# Nanobody replacements against a SpoIIE family protein phosphatase

The starting design was a 121-residue nanobody (VHH) set against a mostly helical face of a SpoIIE family protein phosphatase from Catenovulum sediminis. None of these binders was made or assayed, so all structures and binding effects are computed.

Target sequence: MLEVGTGVREMAGEAVSGDQAGYWYLAHGDLLACLVDGLGHGESAFQAANQCLATVEQIHTHPISEILQVCNEELRNTRGVAIGLALIQPENNQLKYCGVGNIRATITGHHLRKLVSIGGILGCEPKVQRPILTVPFEIGKDSFVLCSDGMSADMPHSMYQCKPLYPNLNTLIDELLCQWASINDDASMMIVR

Starting binder: DVQLQESGGGSVQAGGSLTLSCTASGLEFRYNIMGWYRQAPGKERELIATILRSGYTFYKDSVQGRFIITRDNTGDNTKSTVTLQMNRLKPEDTAVYYCNTKEGFNGRDTWGQGTRVTVSS

Numbering runs sequentially along each chain, without an antibody scheme. In CDR3, the binder's Phe105 lay against target Gly22, Trp24, Asn50, Leu53, Ala54 and Glu57, with a backbone hydrogen bond to Asn50, while Lys102 formed a salt bridge with target Glu57. In CDR1, Phe29 met target Gln47, and Ile33 met target Ala54 and Gln58. In CDR2, Leu52 and the hydrogen-bonding Ser54 engaged target Glu74, Tyr56 covered target Val70, and Phe58 rested on target Ile59 and His62.

Each mutant was built from and compared with the reference, the best design up to that point. All replacements were in the binder.

## Arg53Gln

Modeling suggested that the binder gained affinity with Arg53Gln in CDR2. Arginine had only grazed target Gln51 and Glu74, and glutamine grazed just Glu74. Elsewhere, binder Tyr31 settled against target Gln51 and Phe105 left target Gly22. The smaller, neutral side chain may have let the loops reseat, though the contacts gave no clear explanation. This mutant became the reference.

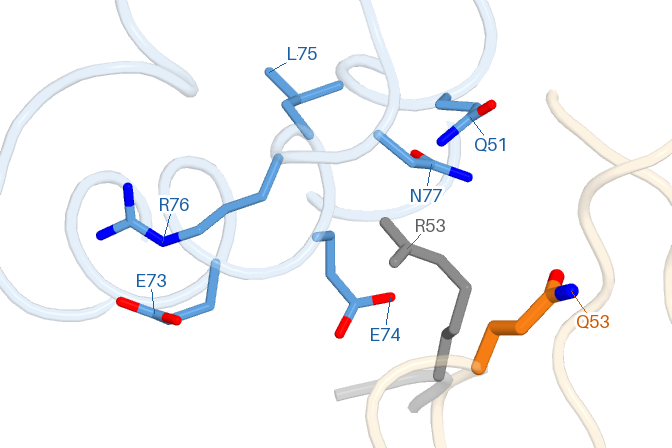
Arg53Gln near target Gln51 and Glu74, with the old side chain gray, the new one orange and target residues blue. Dashes in these pictures mark polar contacts in a single prediction; the text goes by what most predictions agree on, which may be fewer bonds.

## Phe29Leu, Ser54His, Phe58Gly and Phe105Asn

Under these replacements, predicted affinity fell sharply, and no reliable pose emerged. They removed aromatic rings from all three CDRs, along with the serine hydroxyl that had bonded to target Glu74. Lost hydrophobic contact was a plausible cause, but no single replacement could be blamed.

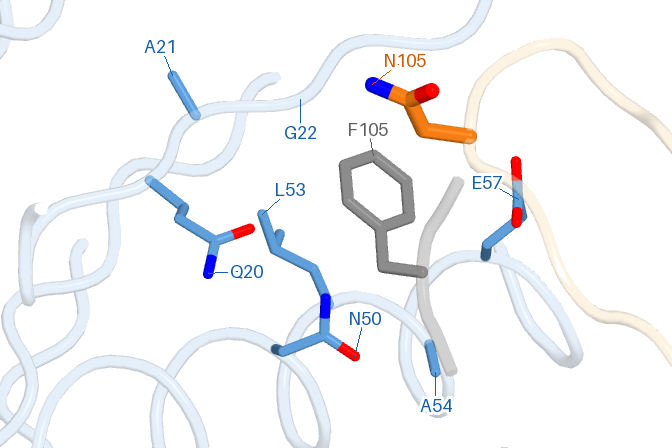
Phe105Asn laid onto the earlier design's pose, with target Asn50, Leu53, Ala54 and Glu57.

## Phe29Tyr, Tyr31Phe, Phe58Ile and Asn106Phe

The model indicated that this set strengthened the interface. In CDR3, Asn106 had made no lasting contact, whereas Phe106 reached target Gln20 and Phe46 and hydrogen-bonded to Asn50 through its backbone. Neighboring Phe105 added a bond between its backbone and that of target Asn50.

Tyr29 stayed on target Gln47. Phe31 kept target Gln51 and Ala54 but gave up the tyrosine's hydrogen bonds to Thr55 and Glu74. Ile58 kept target Ile59 and traded His62 for Gln58. The added CDR3 packing could have outweighed the lost bonds, although its share was not isolated. All four replacements entered the reference.

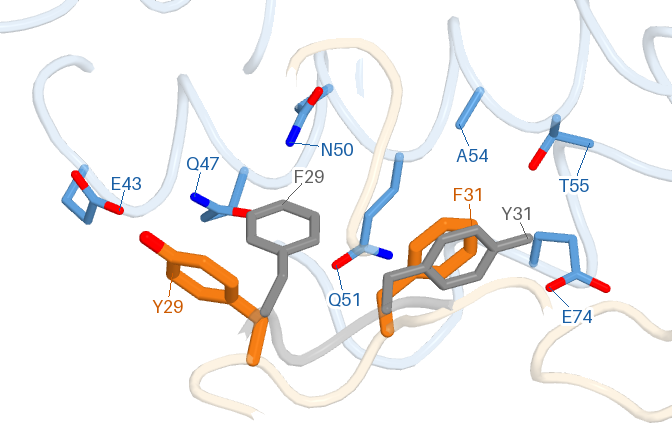
Tyr31Phe and Phe29Tyr with target Gln47, Gln51, Ala54, Thr55 and Glu74.

## Phe106Trp

Phe106Trp was predicted to be neutral for binding. Tryptophan preserved the contacts with target Gln20, Phe46 and Asn50 and added a hydrogen bond to Gln20. The site evidently had room for a larger ring, but an exposed hydrogen bond competes with water and may add little. Phe106 was kept.

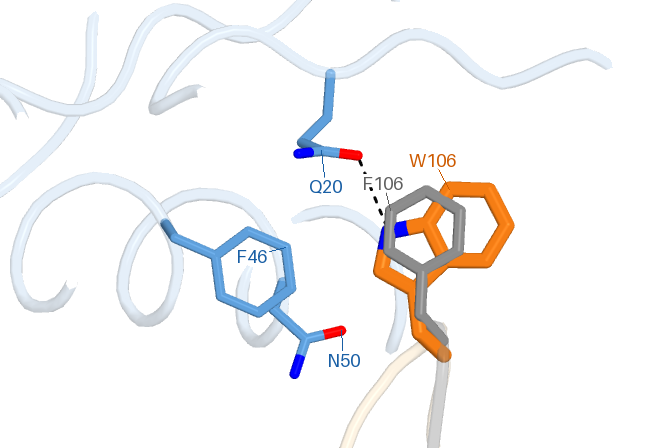
Phe106Trp with target Gln20, Phe46 and Asn50.

## Phe105Leu

Introducing Phe105Leu was expected to make binding weaker. Leucine still reached target Leu53, Ala54 and Glu57, but lost the packing against Trp24 and Asn50 and the backbone-to-backbone bond. Binder Phe106 also lost its hold on target Gln20 and Asn50. A broad, flat ring seemed necessary both to span this patch and to position the next residue.

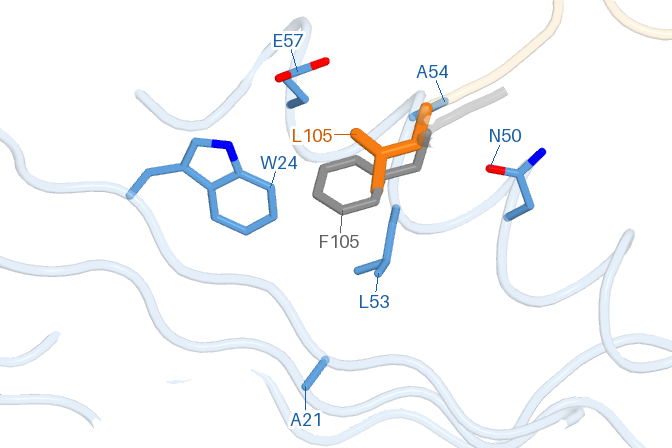
Phe105Leu with target Trp24, Asn50, Leu53, Ala54 and Glu57.

## Tyr29His, Phe31Lys and Phe105Gln

Judged against the reference, the computed effect of this trio was a large reduction in binding. The complex could not be placed with confidence. Polar or charged groups had replaced rings lying along the target helix from Gln47 to Glu57, and they probably suited its nonpolar parts poorly.

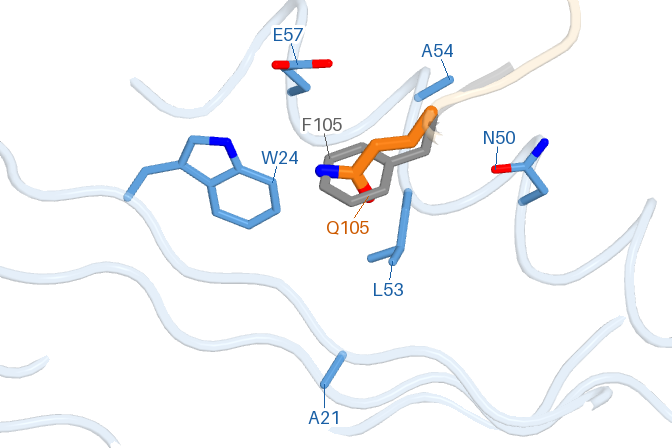
Phe105Gln with target Trp24, Asn50, Leu53, Ala54 and Glu57.

## Ile33Thr

Modeling suggested that the binder lost affinity upon Ile33Thr in CDR1. Threonine retained target Gln58 but no longer reached Ala54, and binder Phe105 lost its bond to the backbone of target Asn50. Both side chains are beta-branched, so isoleucine's extra length and hydrophobicity were the likely difference.

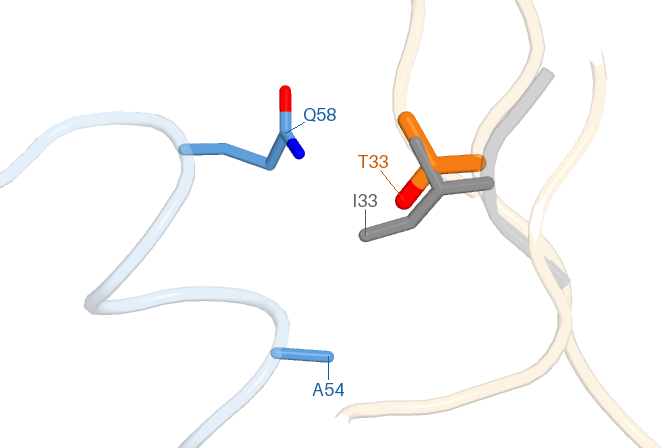
Ile33Thr with target Ala54 and Gln58.

## Glu28Lys, Phe105Tyr and Gly107Ser

With these replacements, predicted affinity moved upward. Tyr105 reproduced the phenylalanine's contacts, Ser107 brushed target Asn50, and position 28 had no stable contact with either charge. Binder Tyr29 gained a hydrogen bond to target Gln47. These small shifts did not reveal which replacement mattered. All three were carried into the reference.

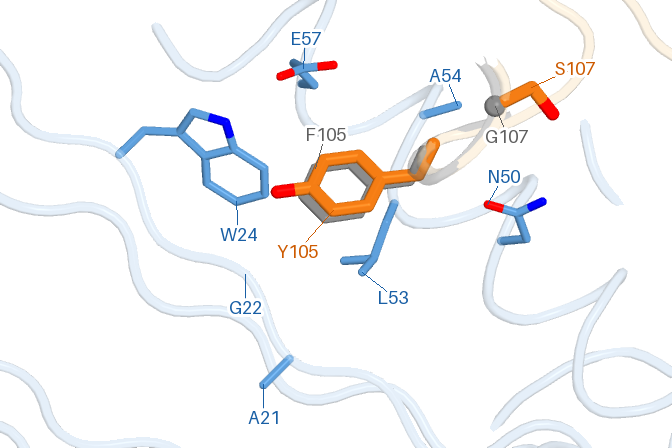
Phe105Tyr and Gly107Ser with target Trp24, Asn50, Leu53, Ala54 and Glu57.

## Gln53Asn

In the model, Gln53Asn left the interface about as strong as before. In this reference, Gln53 bonded to target Glu74 through its backbone, and asparagine did the same. A backbone contact would be largely indifferent to shortening the side chain. Gln53 stayed.

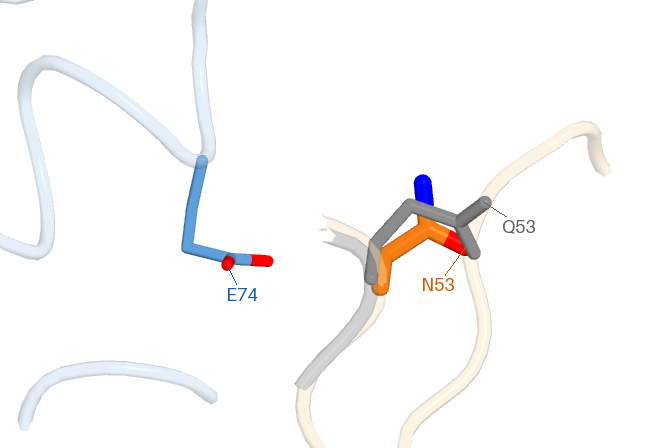
Gln53Asn with target Glu74.

## Ile58Thr, Tyr105Arg and Phe106Leu

This combination was predicted to be highly detrimental. Arg105 formed a salt bridge with target Glu57 and kept the bonds to Asn50, but lost Trp24. Leu106 retained the phenylalanine's partners, while Thr58 gave up firm contact with target Gln58 and Ile59 and only skimmed Ile59 and His62. The new charge pair apparently could not offset the poorer hydrophobic packing.

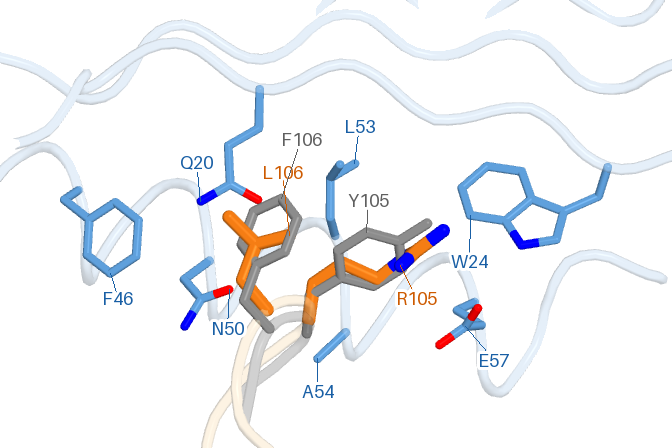
Tyr105Arg and Phe106Leu with target Gln20, Trp24, Phe46, Asn50 and Glu57.

## Phe31Ser, Gly55Tyr and Ile58Trp

Adding these replacements was expected to make binding much weaker. Ser31 hydrogen-bonded to target Gln51 but lost Ala54. Neither Tyr55 nor Trp58 engaged the target, so the isoleucine's contacts with target Gln58 and Ile59 vanished. Binder Ser54 picked up target Glu73, but Leu52 lost target Gln58 and Tyr29 lost its hydrogen bond. The bulky rings may have fitted CDR2 poorly, while serine left the helix less covered.

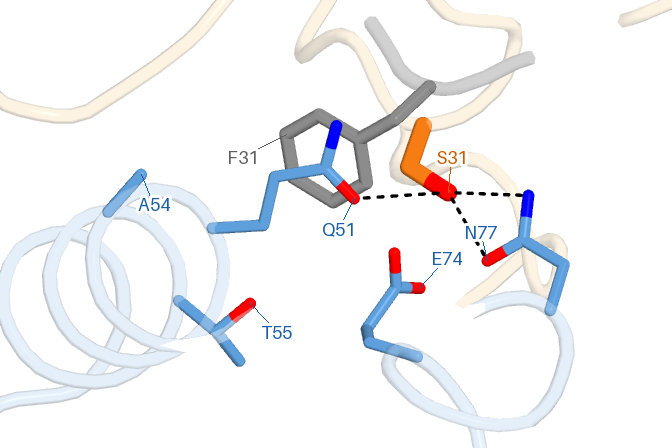
Phe31Ser with target Gln51, Ala54 and Thr55.

## Arg30Ser, Tyr105Trp and Phe106Met

The modeled effect of this set was neutral. Trp105 covered the same patch as tyrosine, Trp24 included, though only the backbone-to-backbone bond to target Asn50 remained. Met106 kept target Phe46 and traded packing against Gln20 for Asn50. Ser30 lost the arginine's backbone bond to target Asn77. Preserving an aromatic at 105 beside a large hydrophobe at 106 may have sufficed. The reference was unchanged.

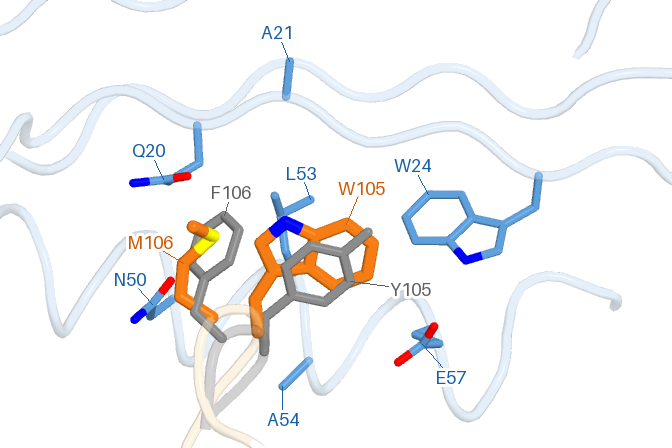
Tyr105Trp and Phe106Met with target Gln20, Trp24, Asn50 and Leu53.

## Tyr29Gln, Thr50Val and Ser107Glu

Modeling suggested that the binder retained its affinity with these replacements. Gln29 made only glancing contact with target Gln47 and Gln51, and Val50, like threonine, hardly reached target Gln58. Glu107 gained a hydrogen bond to target Asn50, and Ser54 met target Glu73. Either gains balanced losses or these positions contributed little. None was adopted.

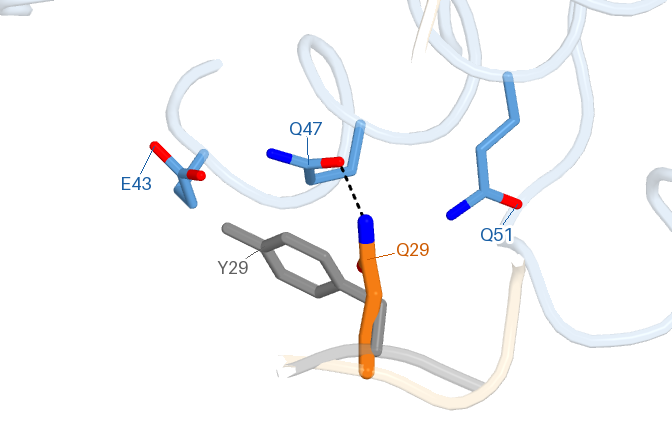
Tyr29Gln with target Glu43, Gln47 and Gln51.

## Ile33Arg, Ser54His and Tyr105Leu

Under this trio, computed affinity dropped steeply, leaving no dependable pose. Leucine at 105 had already been unfavorable alone. Arg33 also put a long, charged side chain where isoleucine had fitted against target Ala54, and His54 added bulk beside target Glu74. Either could have deepened the loss.

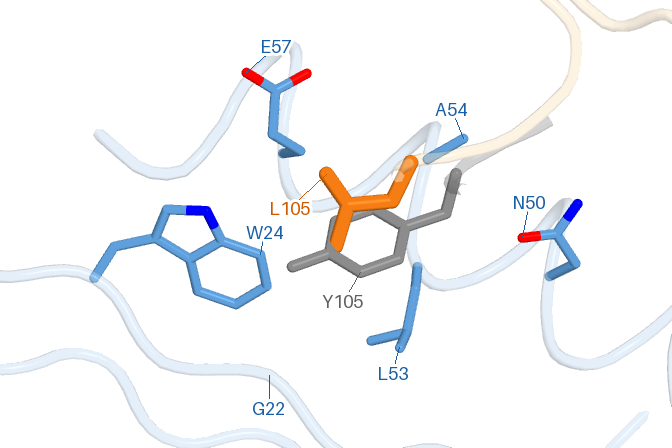
Tyr105Leu with target Trp24, Asn50, Leu53, Ala54 and Glu57.

## Tyr29His, Ile33Met, Thr50Ser and Gly104Phe

The model indicated that these replacements greatly weakened the interface, and it found no convincing placement. Binder Gly104 had sat close to target Asn50 and Ala54, where a ring might clash or distort CDR3. The contacts of binder Tyr29 and Ile33 were also at stake, so the cause remained unresolved.

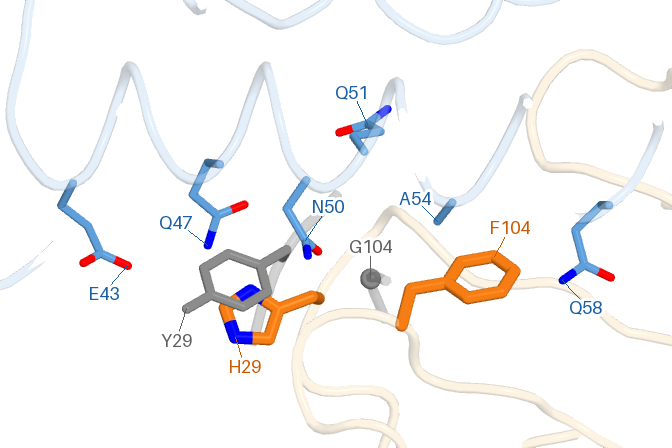
Tyr29His and Gly104Phe with target Gln47, Asn50, Gln51 and Ala54.

## Tyr56Lys

Tyr56Lys in CDR2 was predicted to be detrimental. Tyrosine had covered target Val70 and hydrogen-bonded to His62 and Glu66. Lysine kept only Val70, forming no salt bridge despite the nearby glutamates. Binder Thr50 gained a hydrogen bond to target Gln58, but Ile58 lost that residue and Tyr29 lost target Gln47. The rigid ring and its hydroxyl probably helped hold the whole pose.

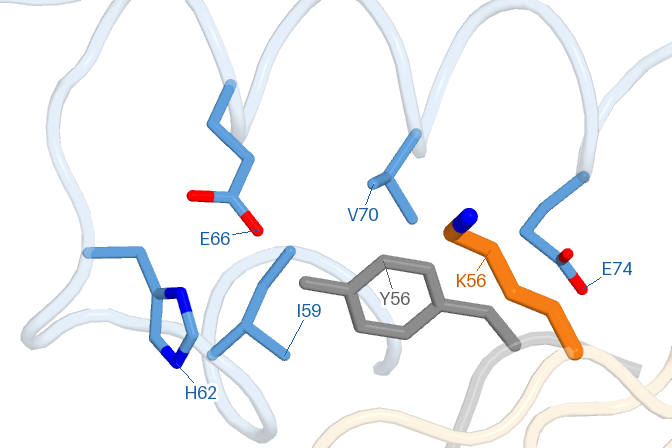
Tyr56Lys with target His62, Glu66, Val70 and Glu74.

## Ser54Ala

Ser54Ala was expected to make little difference to binding. Alanine lost the side-chain hydrogen bond to target Glu74, but kept the backbone bond and nestled against that residue. Binder Tyr56 gained target Ile59, while Tyr29 lost its hydrogen bond. The hydroxyl therefore appeared dispensable, though the reference kept Ser54.

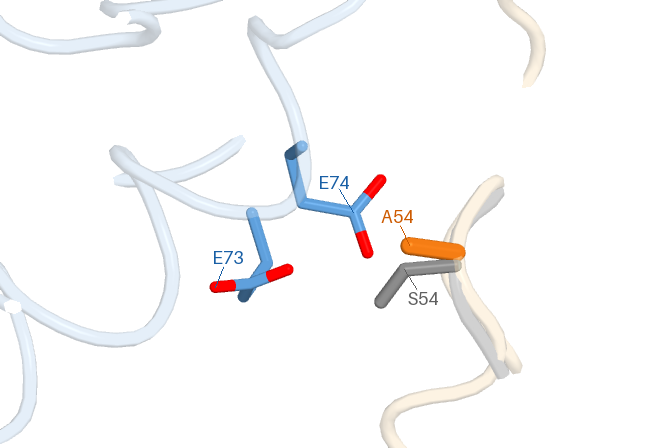
Ser54Ala with target Glu73 and Glu74.

## Arg30Ile, Phe31Leu, Ile33Val and Tyr105Phe

Against the reference, the predicted effect of this set was a large reduction in binding. Ile30 lost the bond to target Asn77, Leu31 lost target Gln51 and Ala54, and Val33 lost Ala54 too. Phe105 kept most of its patch but held target Asn50 less closely. Since phenylalanine had served at 105 earlier, the retreat of CDR1 from the helix was the likelier cause.

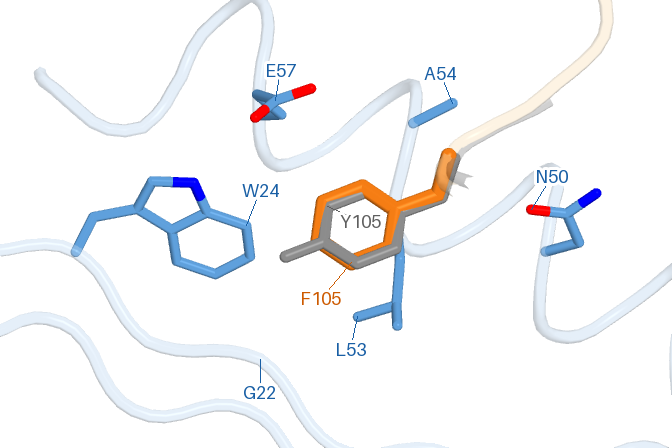
Tyr105Phe with target Trp24, Asn50, Leu53, Ala54 and Glu57.

## The final design

The best design was the reference established by Glu28Lys, Phe105Tyr and Gly107Ser. It also carried Arg53Gln, Phe29Tyr, Tyr31Phe, Phe58Ile and Asn106Phe. It was predicted to bind far better than the start, with a confidently modeled interface.

Final binder: DVQLQESGGGSVQAGGSLTLSCTASGLKYRFNIMGWYRQAPGKERELIATILQSGYTIYKDSVQGRFIITRDNTGDNTKSTVTLQMNRLKPEDTAVYYCNTKEGYFSRDTWGQGTRVTVSS

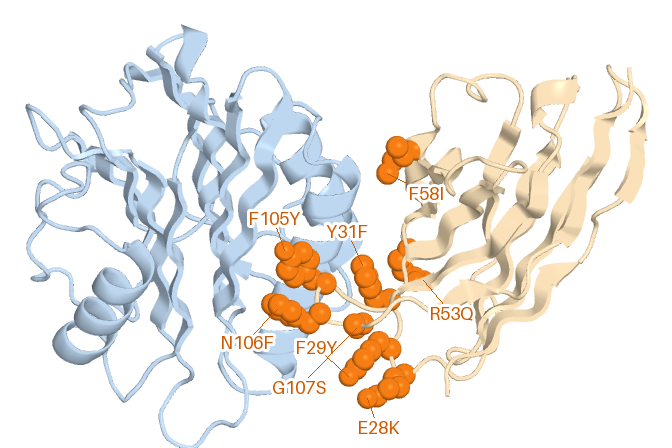
The final complex, with the target pale blue, the binder pale orange and side chains that differ from the start as orange spheres.

## What the predictions favored for this target

The predictions favored an aromatic at binder position 105, spanning target Trp24, Asn50, Leu53, Ala54 and Glu57, with the CDR3 backbone bonded to Asn50. Phenylalanine, tyrosine and tryptophan all appeared workable. Beside it, position 106 suited a large hydrophobe facing target Phe46.

Single replacements also supported isoleucine at 33, against target Ala54 and Gln58, and tyrosine at 56, reaching target His62, Glu66 and Val70. Support for Phe31 over target Gln51 and Ala54, and for Ile58 against target Ile59, came only from combined mutants. Near target Glu74, backbone bonds seemed to matter most, with a neutral amide suiting position 53 and a small residue suiting 54.

The predictions disfavored leucine at 105, threonine at 33 and lysine at 56. Mutants with a polar, nonaromatic residue at 105, shorter side chains at 31 and 33, or added bulk at 54, 55 or 104 also fared badly, though always alongside other changes. A new hydrogen bond or salt bridge generally did not make up for lost hydrophobic packing.